# Fitting a nanobody around a tryptophan on a PhzF family protein

A tryptophan on a helix is the most distinctive residue of this site on a PhzF family phenazine biosynthesis protein from Pseudomonadota. Near it lie other nonpolar side chains and a strand whose backbone is available for hydrogen bonding. Every structure and binding outcome described here comes from computational prediction rather than measurement.

Target sequence: MTTRRFLQLDVFSARPGSGNPLAVVLDAQGLDDAAMQAIARWTKLPETTFVFPAESTHSSYRLRMFSPQKEVPFAGHPSVGTAHAVLEAGLAAPQDGVLVQDGIAGRLPLRVEQRGGNRSIAIRTPRARVAEQVDANDPRLRDALQGWPLGTLPPALMDGGRTWWVVELASEAALRGLQPDWDAIAGLAESTGSMGVFAYARAGAPGANDLAVR

Starting nanobody: EVQLVESGGGLVRAGGSLRLSCAASLRVFSNSGNTAGWFRQDPGKEREFVAAILLAFSLVSYPDSVKGRFTISKDNARNAVYLQMNNLKPEDTAVYYCAVGRGRIASPEDVDYWGQGTQVTVSS

The predicted pose of the binder on its target:
Amino acid sequence: MTTRRFLQLDVFSARPGSGNPLAVVLDAQGLDDAAMQAIARWTKLPETTFVFPAESTHSSYRLRMFSPQKEVPFAGHPSVGTAHAVLEAGLAAPQDGVLVQDGIAGRLPLRVEQRGGNRSIAIRTPRARVAEQVDANDPRLRDALQGWPLGTLPPALMDGGRTWWVVELASEAALRGLQPDWDAIAGLAESTGSMGVFAYARAGAPGANDLAVR
Amino acid sequence: EVQLVESGGGLVRAGGSLRLSCAASLRVFSNSGNTAGWFRQDPGKEREFVAAILLAFSLVSYPDSVKGRFTISKDNARNAVYLQMNNLKPEDTAVYYCAVGRGRIASPEDVDYWGQGTQVTVSS
Repeated sequence: MTTRRFLQLDVFSARPGSGNPLAVVLDAQGLDDAAMQAIARWTKLPETTFVFPAESTHSSYRLRMFSPQKEVPFAGHPSVGTAHAVLEAGLAAPQDGVLVQDGIAGRLPLRVEQRGGNRSIAIRTPRARVAEQVDANDPRLRDALQGWPLGTLPPALMDGGRTWWVVELASEAALRGLQPDWDAIAGLAESTGSMGVFAYARAGAPGANDLAVR
Repeated sequence: EVQLVESGGGLVRAGGSLRLSCAASLRVFSNSGNTAGWFRQDPGKEREFVAAILLAFSLVSYPDSVKGRFTISKDNARNAVYLQMNNLKPEDTAVYYCAVGRGRIASPEDVDYWGQGTQVTVSS
């Protein structure tokens, strides 16, 4: 009988209960697509990730991501949360501070930093360009950003190999307290061909920020 | 009506092992949507999560305090769930409760059915 380690994490911030919940199945080898989809439905969380051993020396591990309804090719917070779980379980180690996840959307490098017992994991993307900058009242963004306490910078569709709507919030507290409408964000992603929304807030002290990833 | 009955508790010296069993009055351990688990309780404290298994896919989860020492498993033939406790420490002394829920069980609020409990005492 094969048992499989299962974790639930809050990814959005370091504070418990203030982030995006993520379920991680660390020992997924042998699960088929139907089983992974059924587990994701059972968790009822926005995403559930499934970790497999690396198939080459060019990656640290493989993963697949599922919402309760379907497989998702890539999502930011599941990538960050899974990297944390892999490190805590000792399933991989960074090389020169980098982990490489291998997903169905390709390989993704993640930067791992250790500061005073705290771990920071960030997605490294290619240089990004502004594909489109819009007013905060743009009709496409309305449902996804409804009720969000926005900062002063206009929302932008950023293209760094994958496209993201990048949205500034008014404060770190606003970011930590954010209650996203995930269905509206998914609708925005599909209608604009983007990966979703990347929300951030500027802090008063350099190096104190971790950016939330979605 | 679901009833859960624990057994296998007792007195053991530090470093020793015990195996707890949980038997159900119905086929709750055969239901693919159920999660089974174990909680423990010190006098005057809330019940603490110890282990869980999603029965359909054998997904297991443990807190750091018992990880590597305790193992949850199921036996479909006996309609039972077990907790193997190795390298026991005095702080593992508690009443251990079998638990079942229809979703994830990570806190007492998630539990649909509780057993009566079995005492585990670890002496130095």

Numbering is sequential along each chain and follows no antibody scheme. At the start, the binder's CDR2 runs alongside the target strand, with Ser58 and Val60 making backbone hydrogen bonds to it. Binder Leu59 rests against target Arg4, Phe6, Val25 and Ile39. Binder Phe57 lies on the helix, while binder Leu54 and CDR3 residue Arg104 meet the tryptophan, Trp42. Each mutant is built from and compared with the working design, meaning the best so far.

## 1. S30R/R104M

With S30R/R104M, the nanobody is expected to be a stronger binder. Arg104 lay against target Phe6, Trp42 and Leu45 and hydrogen bonded to Gln8 and the Thr43 backbone. Methionine gives up those bonds and settles against Phe6, Gln8, Trp42 and Thr43, suggesting that this aromatic patch suits an uncharged side chain.

Position 30, in CDR1, has no consistent target contact before or after, but its contribution cannot be separated. Both mutations enter the working design.

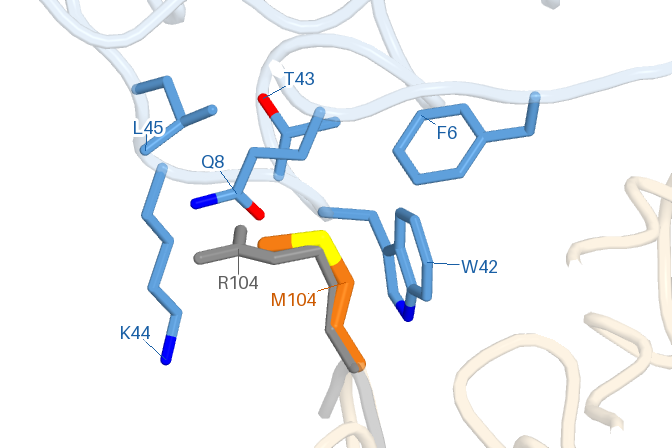
R104M is shown with the old side chain in gray, the new one in orange and target residues, including Phe6, Gln8, Trp42 and Thr43, in blue. The close-ups each come from a single predicted structure, whose polar contacts are dashed; some don't hold up in repeat predictions, and the text doesn't count them.

## 2. G103A

G103A, in CDR3, is expected to give a weaker binder. Glycine and alanine both only graze target Trp42, so the contacts do not explain the loss. The loop may need glycine's backbone freedom, and Gly103 stays.

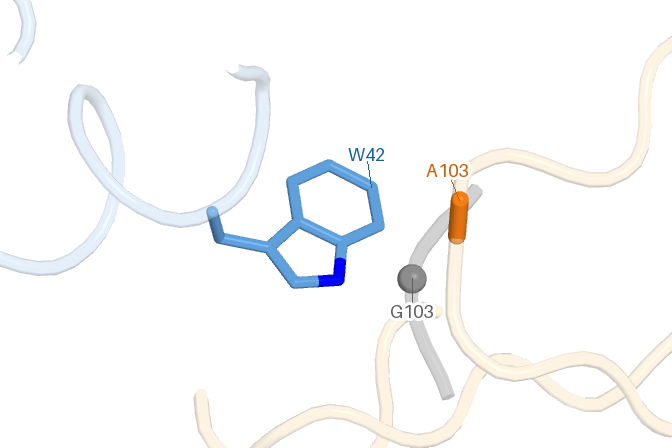
G103A is shown beside target Trp42.

## 3. T35P/L59W

A much weaker binder is expected from T35P/L59W, and the mutant cannot be reliably placed on the target. Tryptophan may be too bulky for the space Leu59 fills between the target's strands and helix. Proline could also distort CDR1, where binder Thr35 brushed target Trp42. Either could be responsible, and neither is kept.

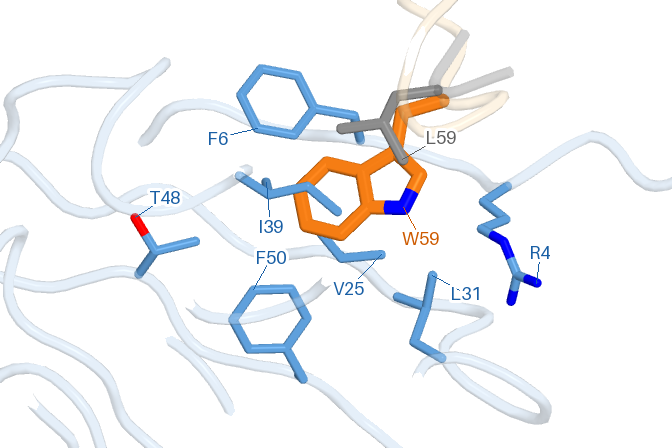
L59W is laid onto the earlier design's pose among target residues including Arg4, Phe6, Val25 and Ile39.

## 4. F57Y/M104P

The F57Y/M104P mutant is expected to be a stronger binder and becomes the working design. Tyr57 preserves the ring's contacts with target Ala35, Ala38 and Ile39. Pro104 keeps target Trp42 and Thr43 but here loses Phe6 and Gln8, while binder Thr35 gains a hydrogen bond to Trp42.

Proline may stiffen CDR3 in a shape that suits the tryptophan, although the paired change prevents crediting either mutation alone.

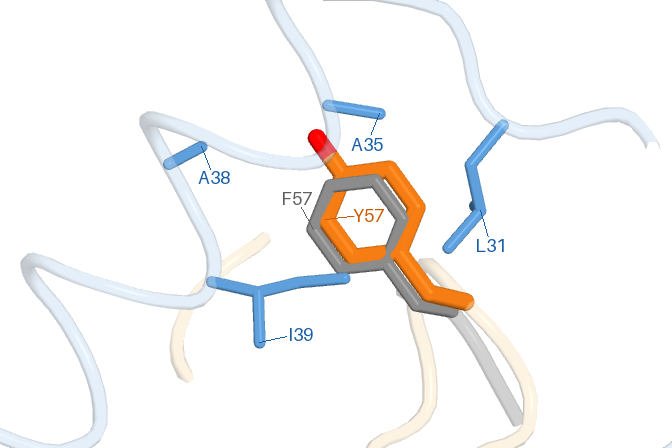
F57Y appears with target Leu31, Ala35, Ala38 and Ile39.

## 5. L59I/V60L

L59I/V60L is expected to make a much weaker binder. Position 59 loses target Val25, and position 60 loses its backbone hydrogen bond to target Phe6. Binder Ser58 and Ser61 also lose their packing against target Thr3 and Phe6, respectively.

These substitutions look conservative, but each moves a side chain's branch point, which may disturb the pairing of the strands. The working design is unchanged.

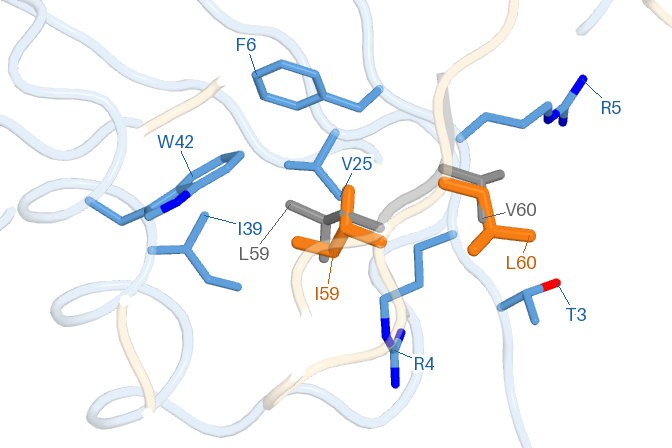
L59I/V60L is shown with target residues including Thr3, Arg4, Phe6 and Val25.

## 6. V60M

On its own, V60M is expected to yield a much weaker binder. Methionine retains the contact with target Thr3 and the backbone bonds to Arg4 and Phe6, so no lost contact accounts for this. Valine branches close to the backbone and favors an extended strand, which may be its advantage. Val60 is retained.

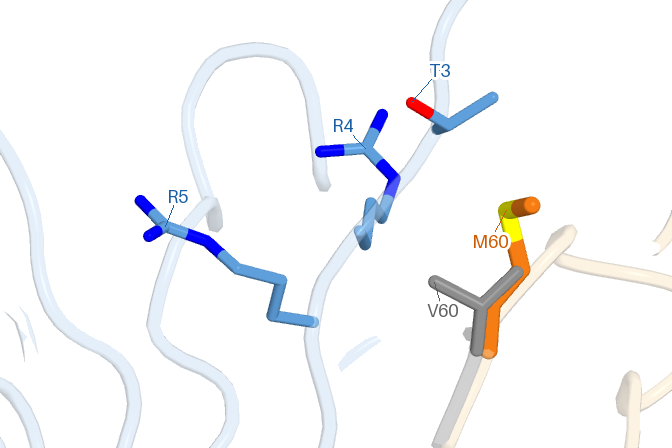
V60M sits beside target Thr3, Arg4 and Arg5.

## 7. P104S

After P104S, a weaker binder is expected. Proline pressed against target Trp42 and Thr43, whereas serine only skims Gln8 and Trp42, and the hydrogen bond from binder Thr35 to Trp42 disappears. A small polar residue probably offers less useful packing surface than proline or methionine. Pro104 remains.

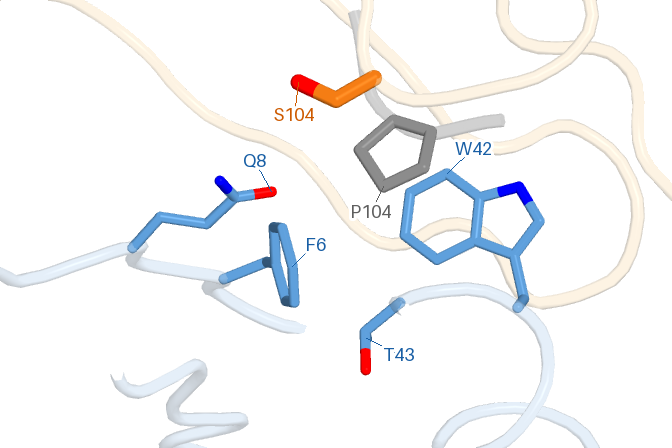
P104S is drawn with target Phe6, Gln8, Trp42 and Thr43.

## 8. L54M

L54M, in CDR2, is expected to produce a stronger binder. Leucine met only target Trp42, while methionine also reaches Ile39. Binder Leu59 gains contact with Trp42, though binder Tyr57 loses target Ala38.

The longer, unbranched side chain seems to fit the helix surface better. This gain belongs to a single mutation, and Met54 joins the working design.

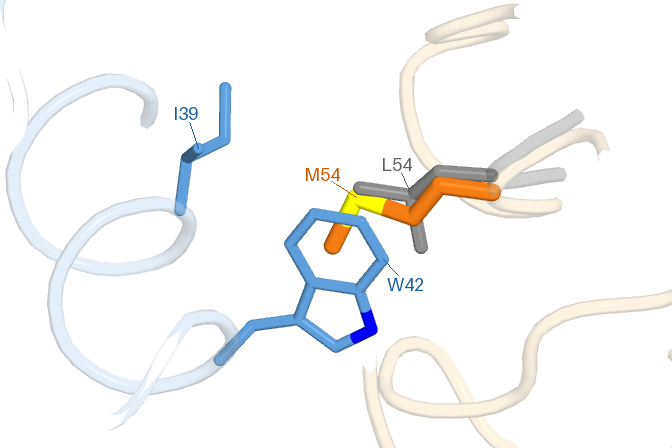
L54M is shown against target Ile39 and Trp42.

## 9. S58T/L59M

The S58T/L59M mutant is expected to be a weaker binder. Both positions keep their target partners, and binder Tyr57 picks up target Leu31. However, binder Thr35 loses its hydrogen bond and packing with target Trp42, and binder Met54 loses target Ile39. Changes along the strand may shift how the nanobody sits on the helix. Neither is carried forward.

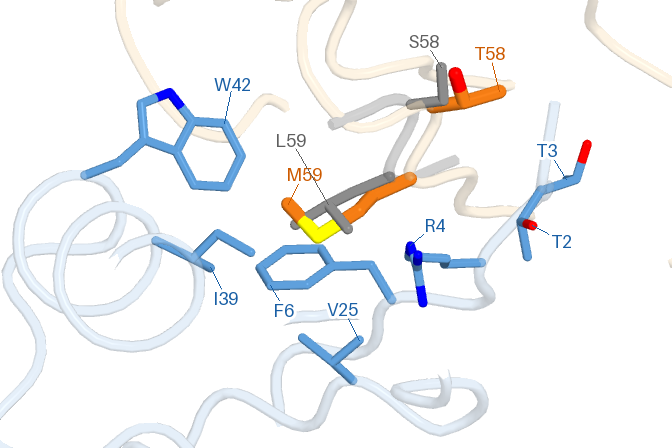
S58T/L59M appears with target residues including Thr3, Arg4, Phe6, Ile39 and Trp42.

## 10. M54L/Y57F

M54L/Y57F restores two starting residues and is expected to give a weaker binder. Position 54 loses target Ile39, while Phe57 regains Ala38. Binder Thr35 no longer packs against target Trp42, and binder Pro104 loses a contact with target Phe6 that the working design has by now.

This agrees with mutant 8 on methionine but does not establish whether tyrosine beats phenylalanine. Met54 and Tyr57 stay.

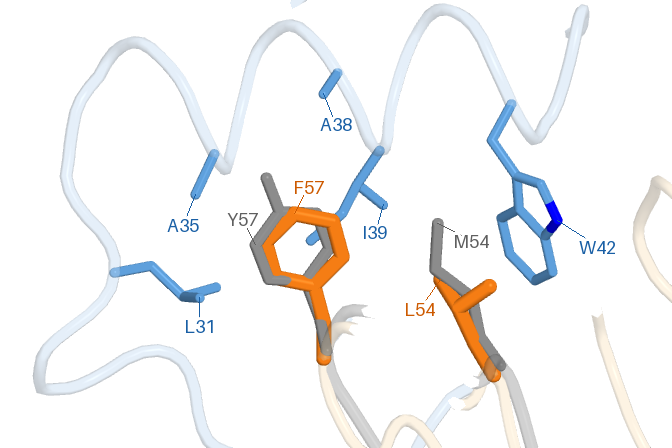
M54L/Y57F is drawn with target Leu31, Ala35, Ala38, Ile39 and Trp42.

## 11. S58P/L59F

With S58P/L59F, the nanobody is expected to be a much weaker binder, and its position on the target becomes uncertain. Proline lacks an amide hydrogen and constrains the backbone, so it could disrupt pairing with target Arg4. Phenylalanine may also crowd the space that held Leu59. The causes cannot be separated, and the mutant is set aside.

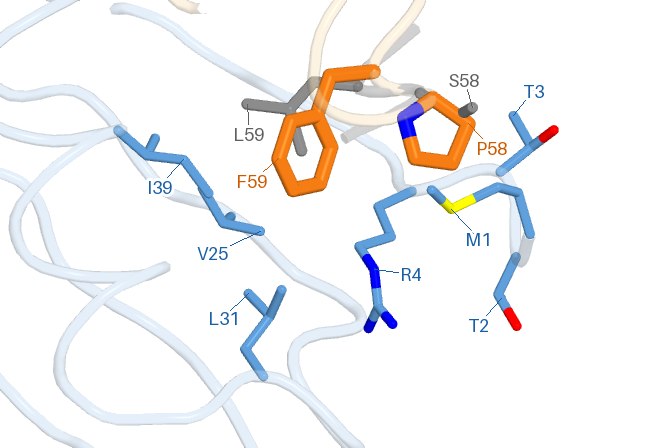
S58P/L59F is shown with target residues including Thr3, Arg4, Val25 and Ile39.

## 12. Y57G/S58Q

Y57G/S58Q is expected to make a much weaker binder, with no dependable model of the complex. Glycine removes the ring that covered target Ala35 and Ile39 and may loosen CDR2. Glutamine, replacing the serine beside target Thr3, could contribute too. Both mutations are dropped.

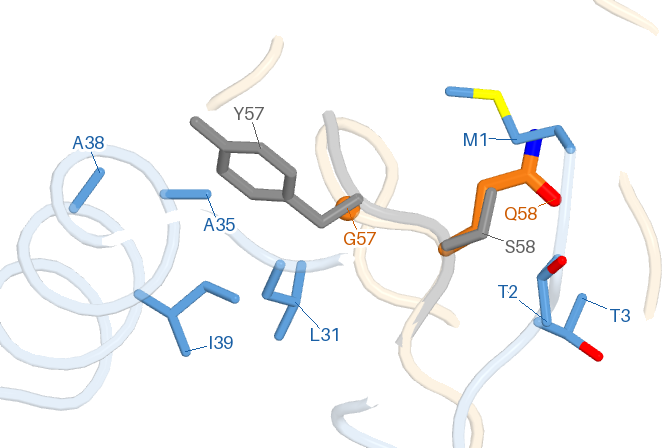
Y57G/S58Q appears with target residues including Thr3, Ala35, Ala38 and Ile39.

## 13. Y57T

From Y57T alone, a much weaker binder is expected, and no trustworthy binding geometry emerges. Changing position 57 is therefore enough to upset the predicted interface. Threonine is probably too short to cover target Ala35 and Ile39 as either aromatic ring does. The working design keeps Tyr57.

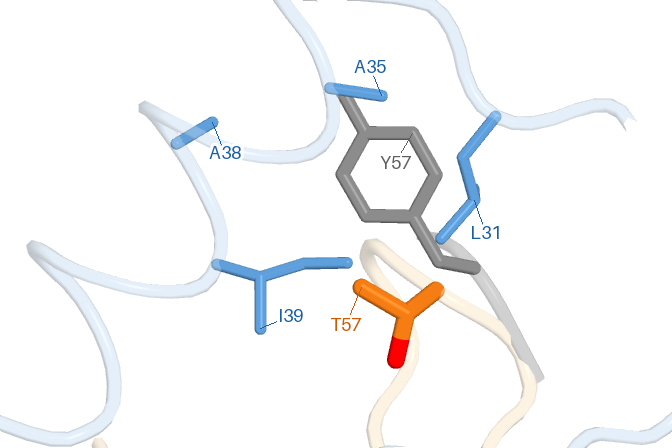
Y57T is laid onto the earlier design's pose beside target Leu31, Ala35, Ala38 and Ile39.

## 14. Y57E/L59S

The Y57E/L59S mutant is expected to be a much weaker binder, and its contacts cannot be assigned reliably. Glutamate would bring charge to a nonpolar helix face, while serine would leave the space by target Phe6, Val25 and Ile39 underfilled. Both are plausible costs, and neither mutation is adopted.

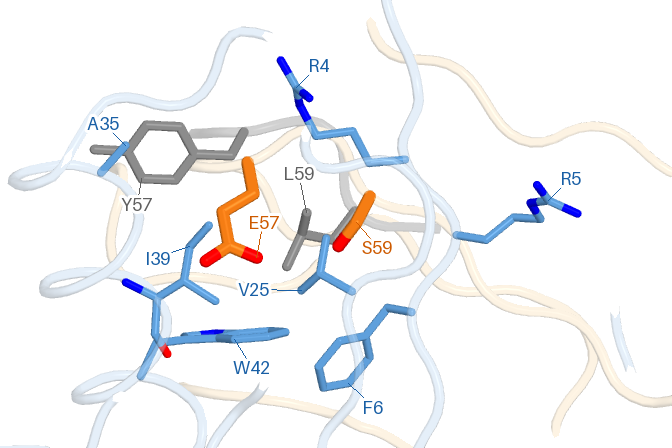
Y57E/L59S is laid onto the earlier design's pose with target residues including Phe6, Val25, Ala35 and Ile39.

## 15. V60S/G103D

V60S/G103D is expected to yield a much weaker binder. Ser60 keeps the backbone bonds and exchanges packing against target Thr3 for a hydrogen bond. Asp103 forms a salt bridge with target Lys44, but binder Pro104 loses target Phe6 and Thr43.

The new polar contacts apparently cannot make up for replacing valine and glycine, in line with mutants 2 and 6. The working design stands.

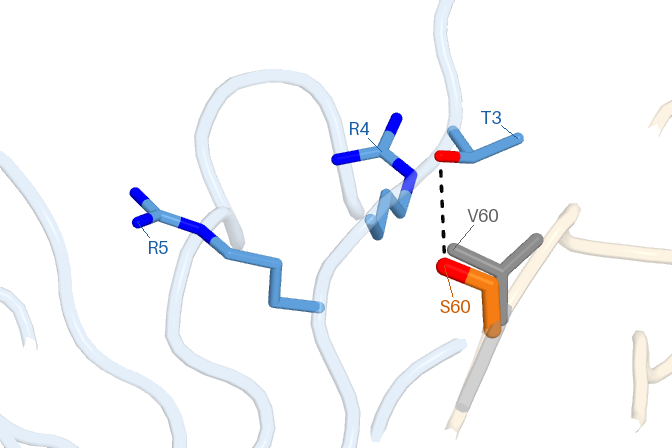
V60S is shown beside target Thr3, Arg4 and Arg5.

## What this target wants from a binder

The best design overall is mutant 8, which carries S30R/L54M/F57Y/R104P. It is expected to be a much stronger binder than the starting nanobody, and its interface is modelled with confidence.

Final sequence: EVQLVESGGGLVRAGGSLRLSCAASLRVFRNSGNTAGWFRQDPGKEREFVAAIMLAYSLVSYPDSVKGRFTISKDNARNAVYLQMNNLKPEDTAVYYCAVGRGPIASPEDVDYWGQGTQVTVSS

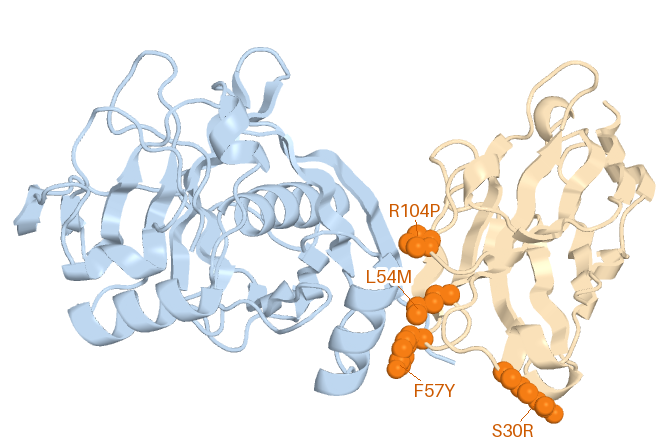
The whole final complex is shown with the target in pale blue, the binder in pale orange and side chains that differ from the start as orange spheres.

The predictions favor a CDR2 whose backbone pairs with target Arg4 and Phe6, with serine at binder position 58 and compact, branched valine at 60. Between them, leucine at 59 fills the largely nonpolar space between the target's strands and helix. Every replacement at 58 or 59 fared worse, though always alongside another mutation.

On the helix, they favor an aromatic ring at binder position 57 over target Ala35 and Ile39, and flexible methionine at 54 spanning Ile39 and Trp42. Binder Pro104 and the hydrogen bond from binder Thr35 complete the tryptophan's surroundings, with glycine preferred at 103. Binder Arg30 has no demonstrated role.

The predictions argue against removing the ring at 57, lengthening Val60, adding a side chain at 103 or putting serine at 104. Less directly, they disfavor aromatic or small polar residues at 59, proline at 35 or 58, and trading nonpolar packing for polar contacts.